Side-chain changes in a nanobody against an Actinokineospora anti-sigma factor antagonist

A phenylalanine in a loop is the only aromatic residue at this site on the Actinokineospora anti-sigma factor antagonist, a surface otherwise formed largely by helices. All structures and outcomes here are computed, and none has been checked by experiment.

Target: MSAEPARLVVSHLAAVDGGHTVVLDGELDYQTAPDFVAVLDEIPVDDGARVDLDLAAVPFCDSAGIAALVRAYQLVNKGQGKLRVVAMDPRVRRTLELTGLAQLFTQP

Starting nanobody: QVQLQESGGGLVQAGGSLRLSCVASGRTFSIDNVVWFRQAPGKERKFVAAIFDDIKVFAESVKGRFTISRDNAKNTVHLQMNSLKPEDTAVYYCHSVDFERAEPYWGKGTQVTVSS

The two are predicted to dock like this:
Amino acid sequence: MSAEPARLVVSHLAAVDGGHTVVLDGELDYQTAPDFVAVLDEIPVDDGARVDLDLAAVPFCDSAGIAALVRAYQLVNKGQGKLRVVAMDPRVRRTLELTGLAQLFTQP
Amino acid sequence: QVQLQESGGGLVQAGGSLRLSCVASGRTFSIDNVVWFRQAPGKERKFVAAIFDDIKVFAESVKGRFTISRDNAKNTVHLQMNSLKPEDTAVYYCHSVDFERAEPYWGKGTQVTVSS
């Protein structure tokens, strides 16, 4: 019996100029949000870091996933940085819009 | 229809406390997520605190001073606001989403005024 594949894969790409891209692939929910948070906690977000989240391959995000996205926003802003979602599945965009929190992730 | 109602606002001296409540009523709707926003006159609505299932998130300006809890038996979420400052003065709104129906709900707001 083969092992079950990961339901969420989180990739962190650090640029030489200090920017960061975090790519999520899979479902962001109660069971998987801790994996995303663990990657976030390892990113050095001091002194104005730019963090781009790519959610294009995330077809589903529940309330735990939303909370994890808000935590990411707060972590980066604490370091005087900027977090933005650079790509997003329409289903997840709709979910963020329903919560009233979409503007946190689309502000310049 | 589902209705959200805030209560517990009022006038308080700086350093004081208030406890806001967000109660959901109407058809069967279990409140499992609440986002609190606040809006000062002439300003945009800003995030304050949220509870999603068991996860609690706070704006940096209120972290350590505000706490949030859910009472599922009463279909109510509470925002406990301690060590209040004049900059906390705003209308506070609760917001919740029925994700299965894709239906957002907003309360009508409750005024919090903190005098120095």

Residues are numbered sequentially along each chain, without an antibody scheme. Every change is made in the nanobody and compared with the incumbent, the best design so far.

Design 1 makes the CDR2 change I55V, which is expected to help. Ile55 lies against the target's Ala64 and Ala67, whereas valine meets Val70 and Arg71, farther along that helix. Removing one carbon may let the loop settle differently while keeping a branched, nonpolar contact. This design becomes the incumbent.

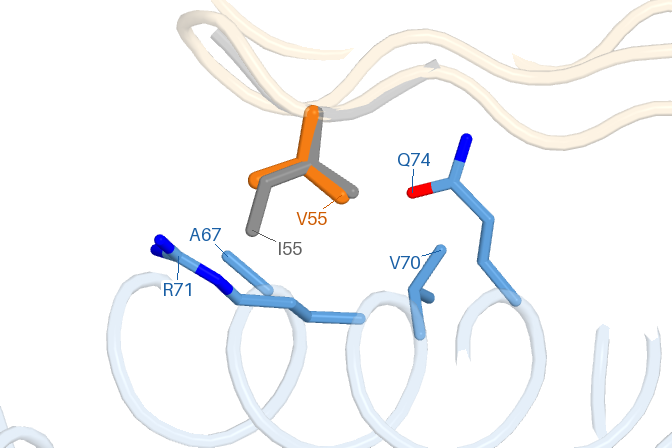
I55V near target Ala67, Val70, Arg71 and Gln74, with the old binder laid onto the new pose, the old side chain gray, the new one orange and target residues blue. Each close-up shows one of several predicted models, with close polar atoms joined by dashes; the text goes by what most predictions agree on, which may be fewer bonds.

Design 2 introduces F99P in CDR3, and the modelled interface deteriorates sharply. The binder's Phe99 spans the target's Ser63, Ile66, Thr95 and Thr99, while the proline variant cannot be placed reliably. Proline lacks that reach and also constrains the backbone, either of which could matter.

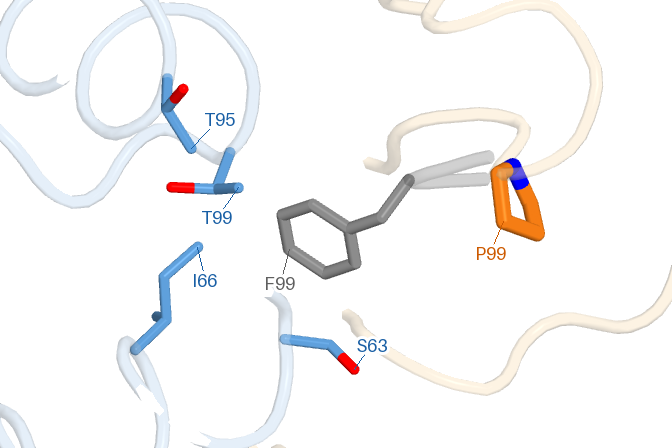
F99P with target Ser63, Ile66, Thr95 and Thr99.

Design 3 carries F99Y, a large predicted loss. The binding arrangement again becomes uncertain, although only a hydroxyl is added. The space by the target's Ile66 and Thr95 may offer that group neither room nor a hydrogen-bond partner.

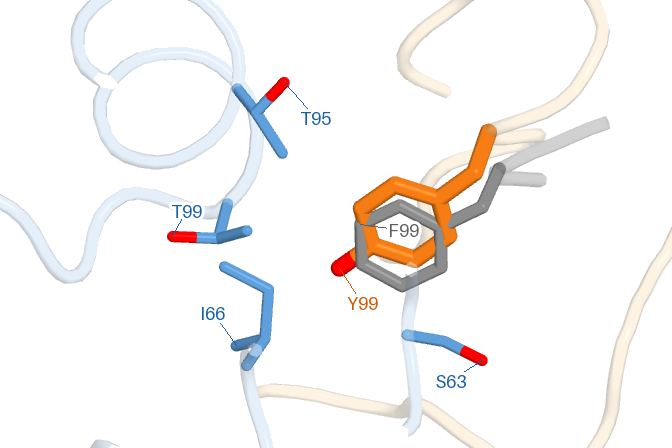
F99Y beside target Ser63, Ile66, Thr95 and Thr99.

Design 4 makes V55L, which is expected to hurt. Leucine keeps the target's Arg71 but trades Val70 for Ala67, and the binder's Phe52 loses target Thr99. With both leucine and isoleucine behind valine, the position appears to suit the smaller side chain.

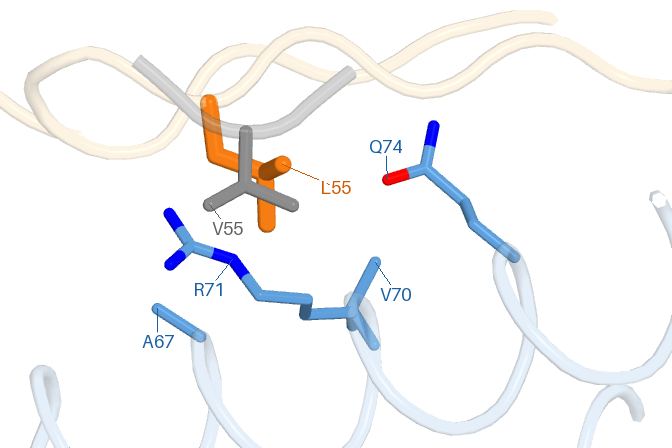
V55L with target Ala67, Val70, Arg71 and Gln74.

Design 5 brings P104F to CDR3, and the predicted loss is large. Proline rests against the target's Leu98, but phenylalanine yields no dependable model of the complex. A bulky ring may be hard to accommodate there, even beside a hydrophobic partner.

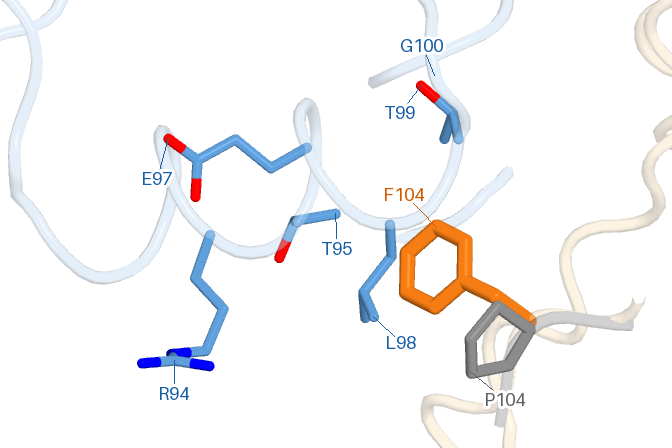
P104F, laid onto the earlier pose, near target Arg94, Thr95, Glu97, Leu98, Thr99 and Gly100.

Design 6 tests K56Q in CDR2, and the modelled interface is essentially unchanged. Both residues hydrogen-bond to the target's Gln74 through their backbone, which probably explains why the lysine's charge is dispensable. The incumbent keeps Lys56.

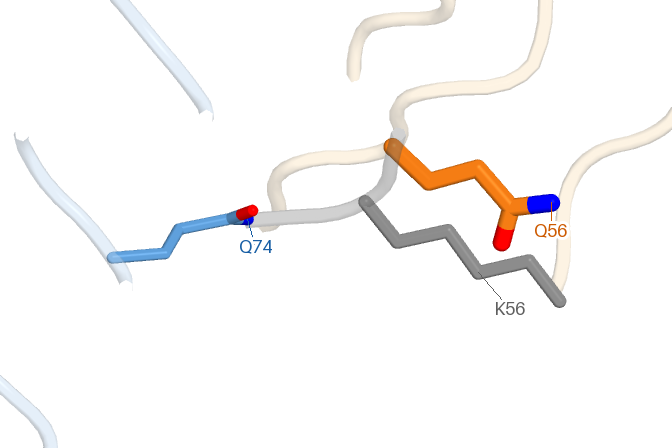
K56Q beside target Gln74.

Design 7 introduces F99D, which is expected to hurt badly. Aspartate hydrogen-bonds to the target's Ser63 but gives up the ring's contacts with Ile66, Thr95 and Thr99, and the binder's Val97 loses target Leu98. A polar bond seems a poor substitute for broad nonpolar coverage.

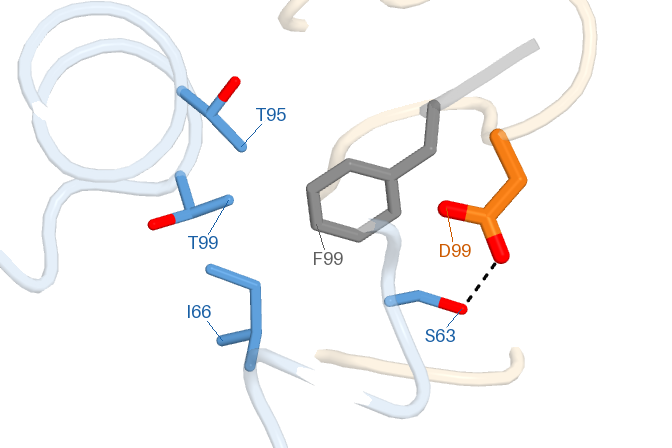
F99D with target Ser63, Ile66, Thr95 and Thr99.

Design 8 combines V55Q in CDR2 with H95V in CDR3, for a large predicted loss. In the incumbent, Val55 contacts the target's Val70 and Arg71, while His95 hydrogen-bonds to the backbone of target Leu98 and touches Thr99. The variant has no reliable placement. It makes a nonpolar contact polar and removes a hydrogen-bonding side chain, and the two effects cannot be separated.

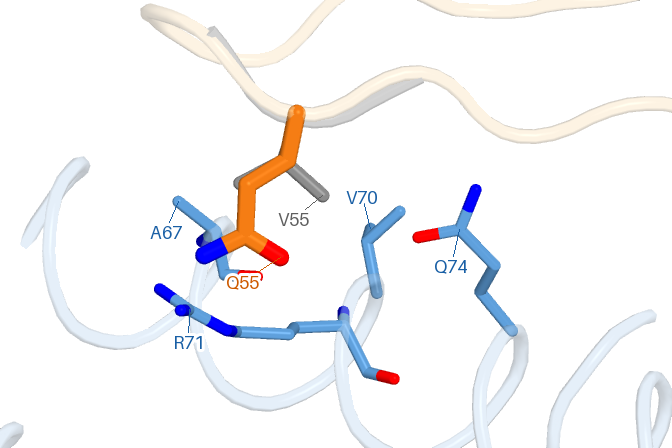
V55Q, laid onto the earlier pose, near target Ala67, Val70, Arg71 and Gln74.

Design 9 carries P104E, and the modelled interface improves. Glutamate only grazes the target's Leu98, so its own contacts do not explain the gain. Elsewhere, the binder's Asp32 backbone and Asp53 gain hydrogen bonds to target Ser63. The binder's Val35 moves from target Leu101 to Thr99, which its His95 and Val97 no longer contact. A small resettling of the nanobody may be responsible, and Glu104 joins Val55 in the incumbent.

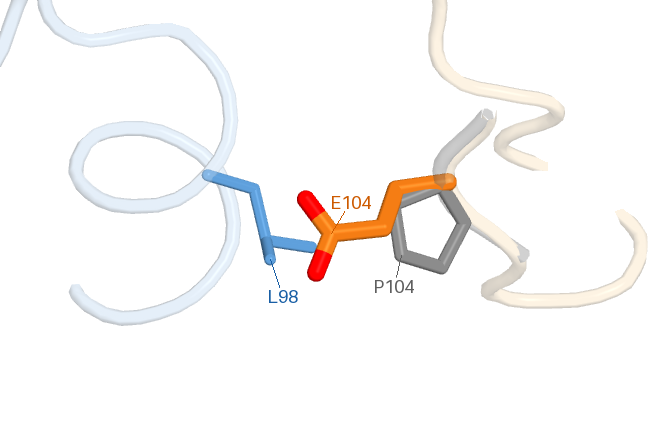
P104E beside target Leu98, with the old binder laid onto the new pose.

Design 10 makes D53N in CDR2, with no appreciable predicted effect. Asparagine retains the hydrogen bond to the target's Ser63, adds one through the backbone, and lies against Ser63 and Ala64, while the binder's Glu104 closes on target Leu98. Hydrogen bonding seems to matter more here than charge, and the added contacts bring no clear benefit. Asp53 stays.

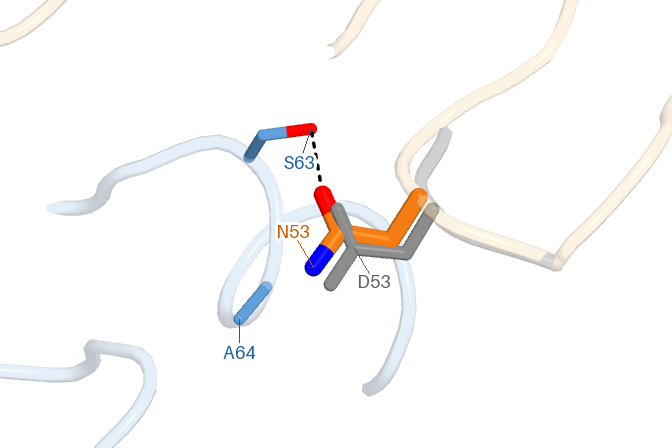
D53N with target Ser63 and Ala64.

Design 11 tests F99G, and the modelled interface deteriorates severely. The incumbent's ring now reaches the target's Phe60 and Asp62 as well as Ser63, Ile66, Thr95 and Thr99. Without it, the nanobody's position is uncertain. Together with the proline, tyrosine and aspartate results, this suggests a close fit to phenylalanine.

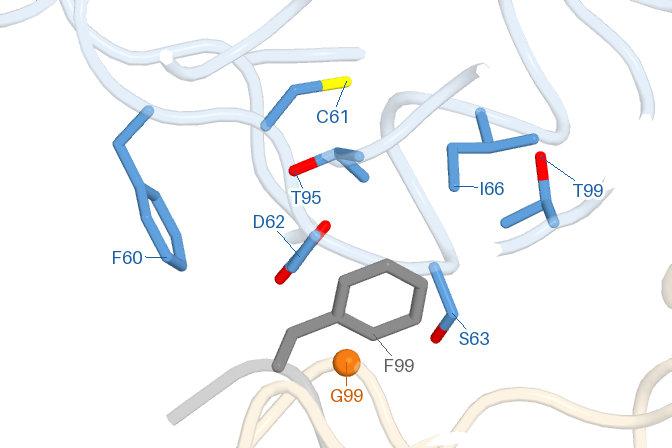
F99G among target Phe60, Cys61, Asp62, Ser63, Ile66, Thr95 and Thr99.

Design 12 pairs D53G with H95D and is expected to hurt greatly. Beforehand, the binder's Asp53 hydrogen-bonds to target Ser63 and its His95 only brushes target Leu98. Afterwards, no trustworthy arrangement emerges. Losing the hydrogen bond or placing a charge near leucine could each be costly, but neither change is tested alone.

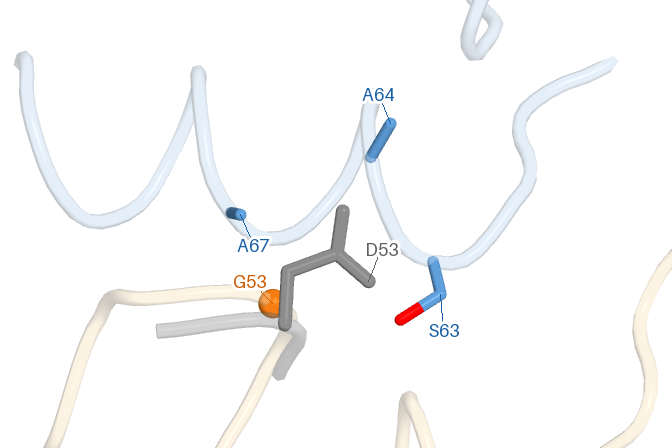
D53G, laid onto the earlier pose, near target Ser63, Ala64 and Ala67.

Design 13 combines K56T in CDR2 with E100M in CDR3, a predicted gain. Threonine preserves the backbone hydrogen bond to the target's Gln74. Methionine settles against target Phe60, which glutamate scarcely reaches. A flexible, sulfur-containing side chain suits an aromatic face, making this a plausible explanation, though the credit belongs to the pair. Both changes are carried forward.

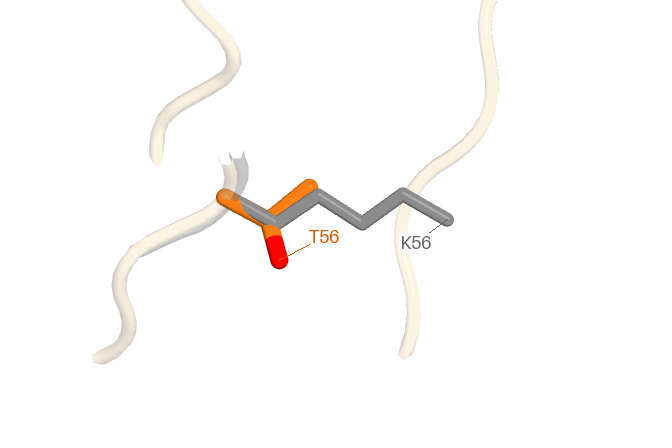
K56T, with no target residue close enough to be drawn.

Design 14 introduces V35W in CDR1, and a large predicted loss follows. Valine touches the target's Thr99, whereas tryptophan meets Ser63 and Ile66 in a different binding orientation. The indole is probably too large for the original fit.

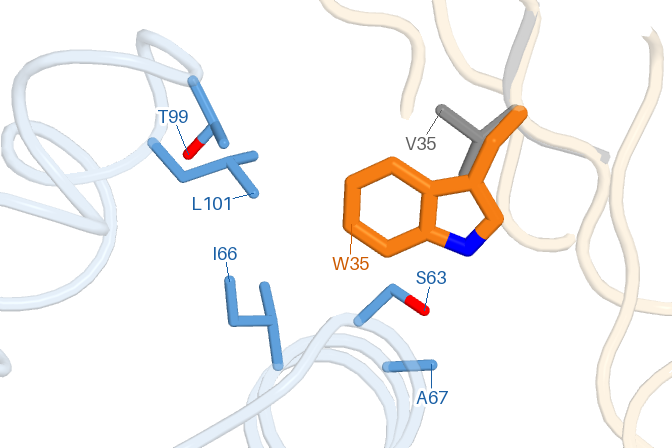
V35W near target Ser63, Ile66, Ala67, Thr99 and Leu101, with the old binder laid onto the new pose.

Design 15 makes V97L in CDR3, which is expected to help. Valine contacts only the target's Leu98, while leucine covers Thr99 too, and the binder's framework Phe47 gains target Gly100. The longer nonpolar side chain appears to fill space at the helix end. Leu97 enters the incumbent.

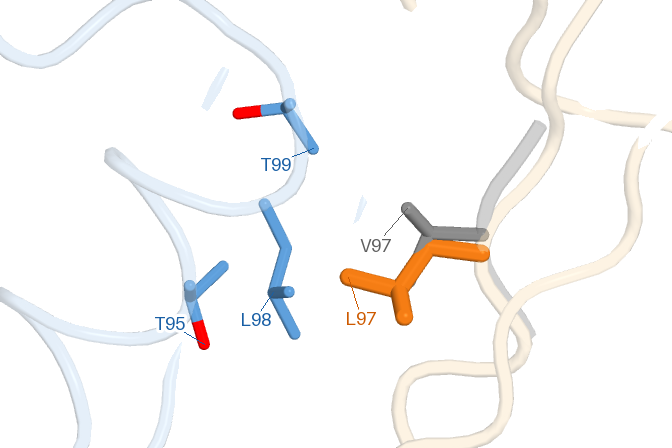
V97L with target Thr95, Leu98 and Thr99.

Design 16 pairs N33G in CDR1 with L97H, and the modelled interface deteriorates markedly. Binder residue 33 is only marginally in contact with target Ser63 in either form. Histidine merely skims the target's Thr95, Leu98 and Thr99, giving up leucine's closer fit. The binder's Phe47 also loses target Gly100, and its Asp53 loses its hydrogen bonds to Ser63. Poorer packing by histidine or a looser CDR1 could each contribute.

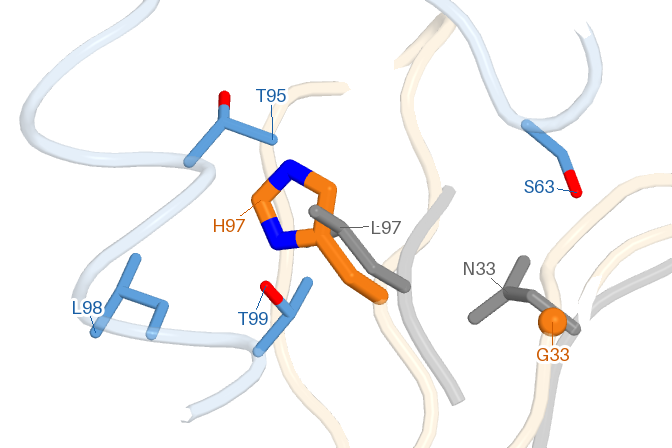
L97H and N33G with target Ser63, Thr95, Leu98 and Thr99.

The best design overall is design 15, which carries I55V, K56T, V97L, E100M and P104E. Its interface is modelled with confidence and represents a large predicted gain over the start.

Final nanobody: QVQLQESGGGLVQAGGSLRLSCVASGRTFSIDNVVWFRQAPGKERKFVAAIFDDVTVFAESVKGRFTISRDNAKNTVHLQMNSLKPEDTAVYYCHSLDFMRAEEYWGKGTQVTVSS

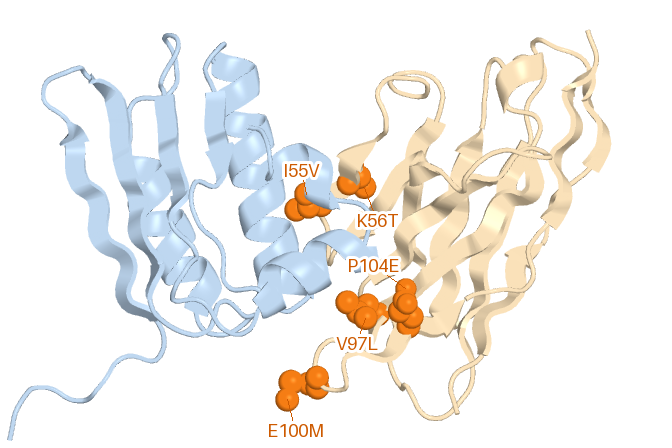
The final complex, with the target pale blue, the binder pale orange and side chains that differ from the start as orange spheres.

The predictions favor a nonpolar center built around phenylalanine at binder position 99, covering the target from Phe60 to Ile66 and across to Thr95. Around it they favor leucine at 97 against target Leu98 and Thr99, and compact valines at 35, against Thr99, and 55, against Ala67 and Val70. Methionine at 100 against target Phe60 is supported only together with Thr56. The binder's Phe37, Phe47, Phe52 and Val57 complete the nonpolar surface but are never varied.

Among polar contacts, the models favor a hydrogen-bonding aspartate or asparagine at binder position 53 for target Ser63, which the backbone of binder Asp32 also engages. Position 56 holds target Gln74 through its backbone and tolerates different side chains, the untested Asp54 forms a salt bridge with target Arg71, and glutamate is preferred at 104. The predictions argue against replacing Phe99, even with tyrosine, enlarging Val55, or putting bulky aromatics at 35 or 104.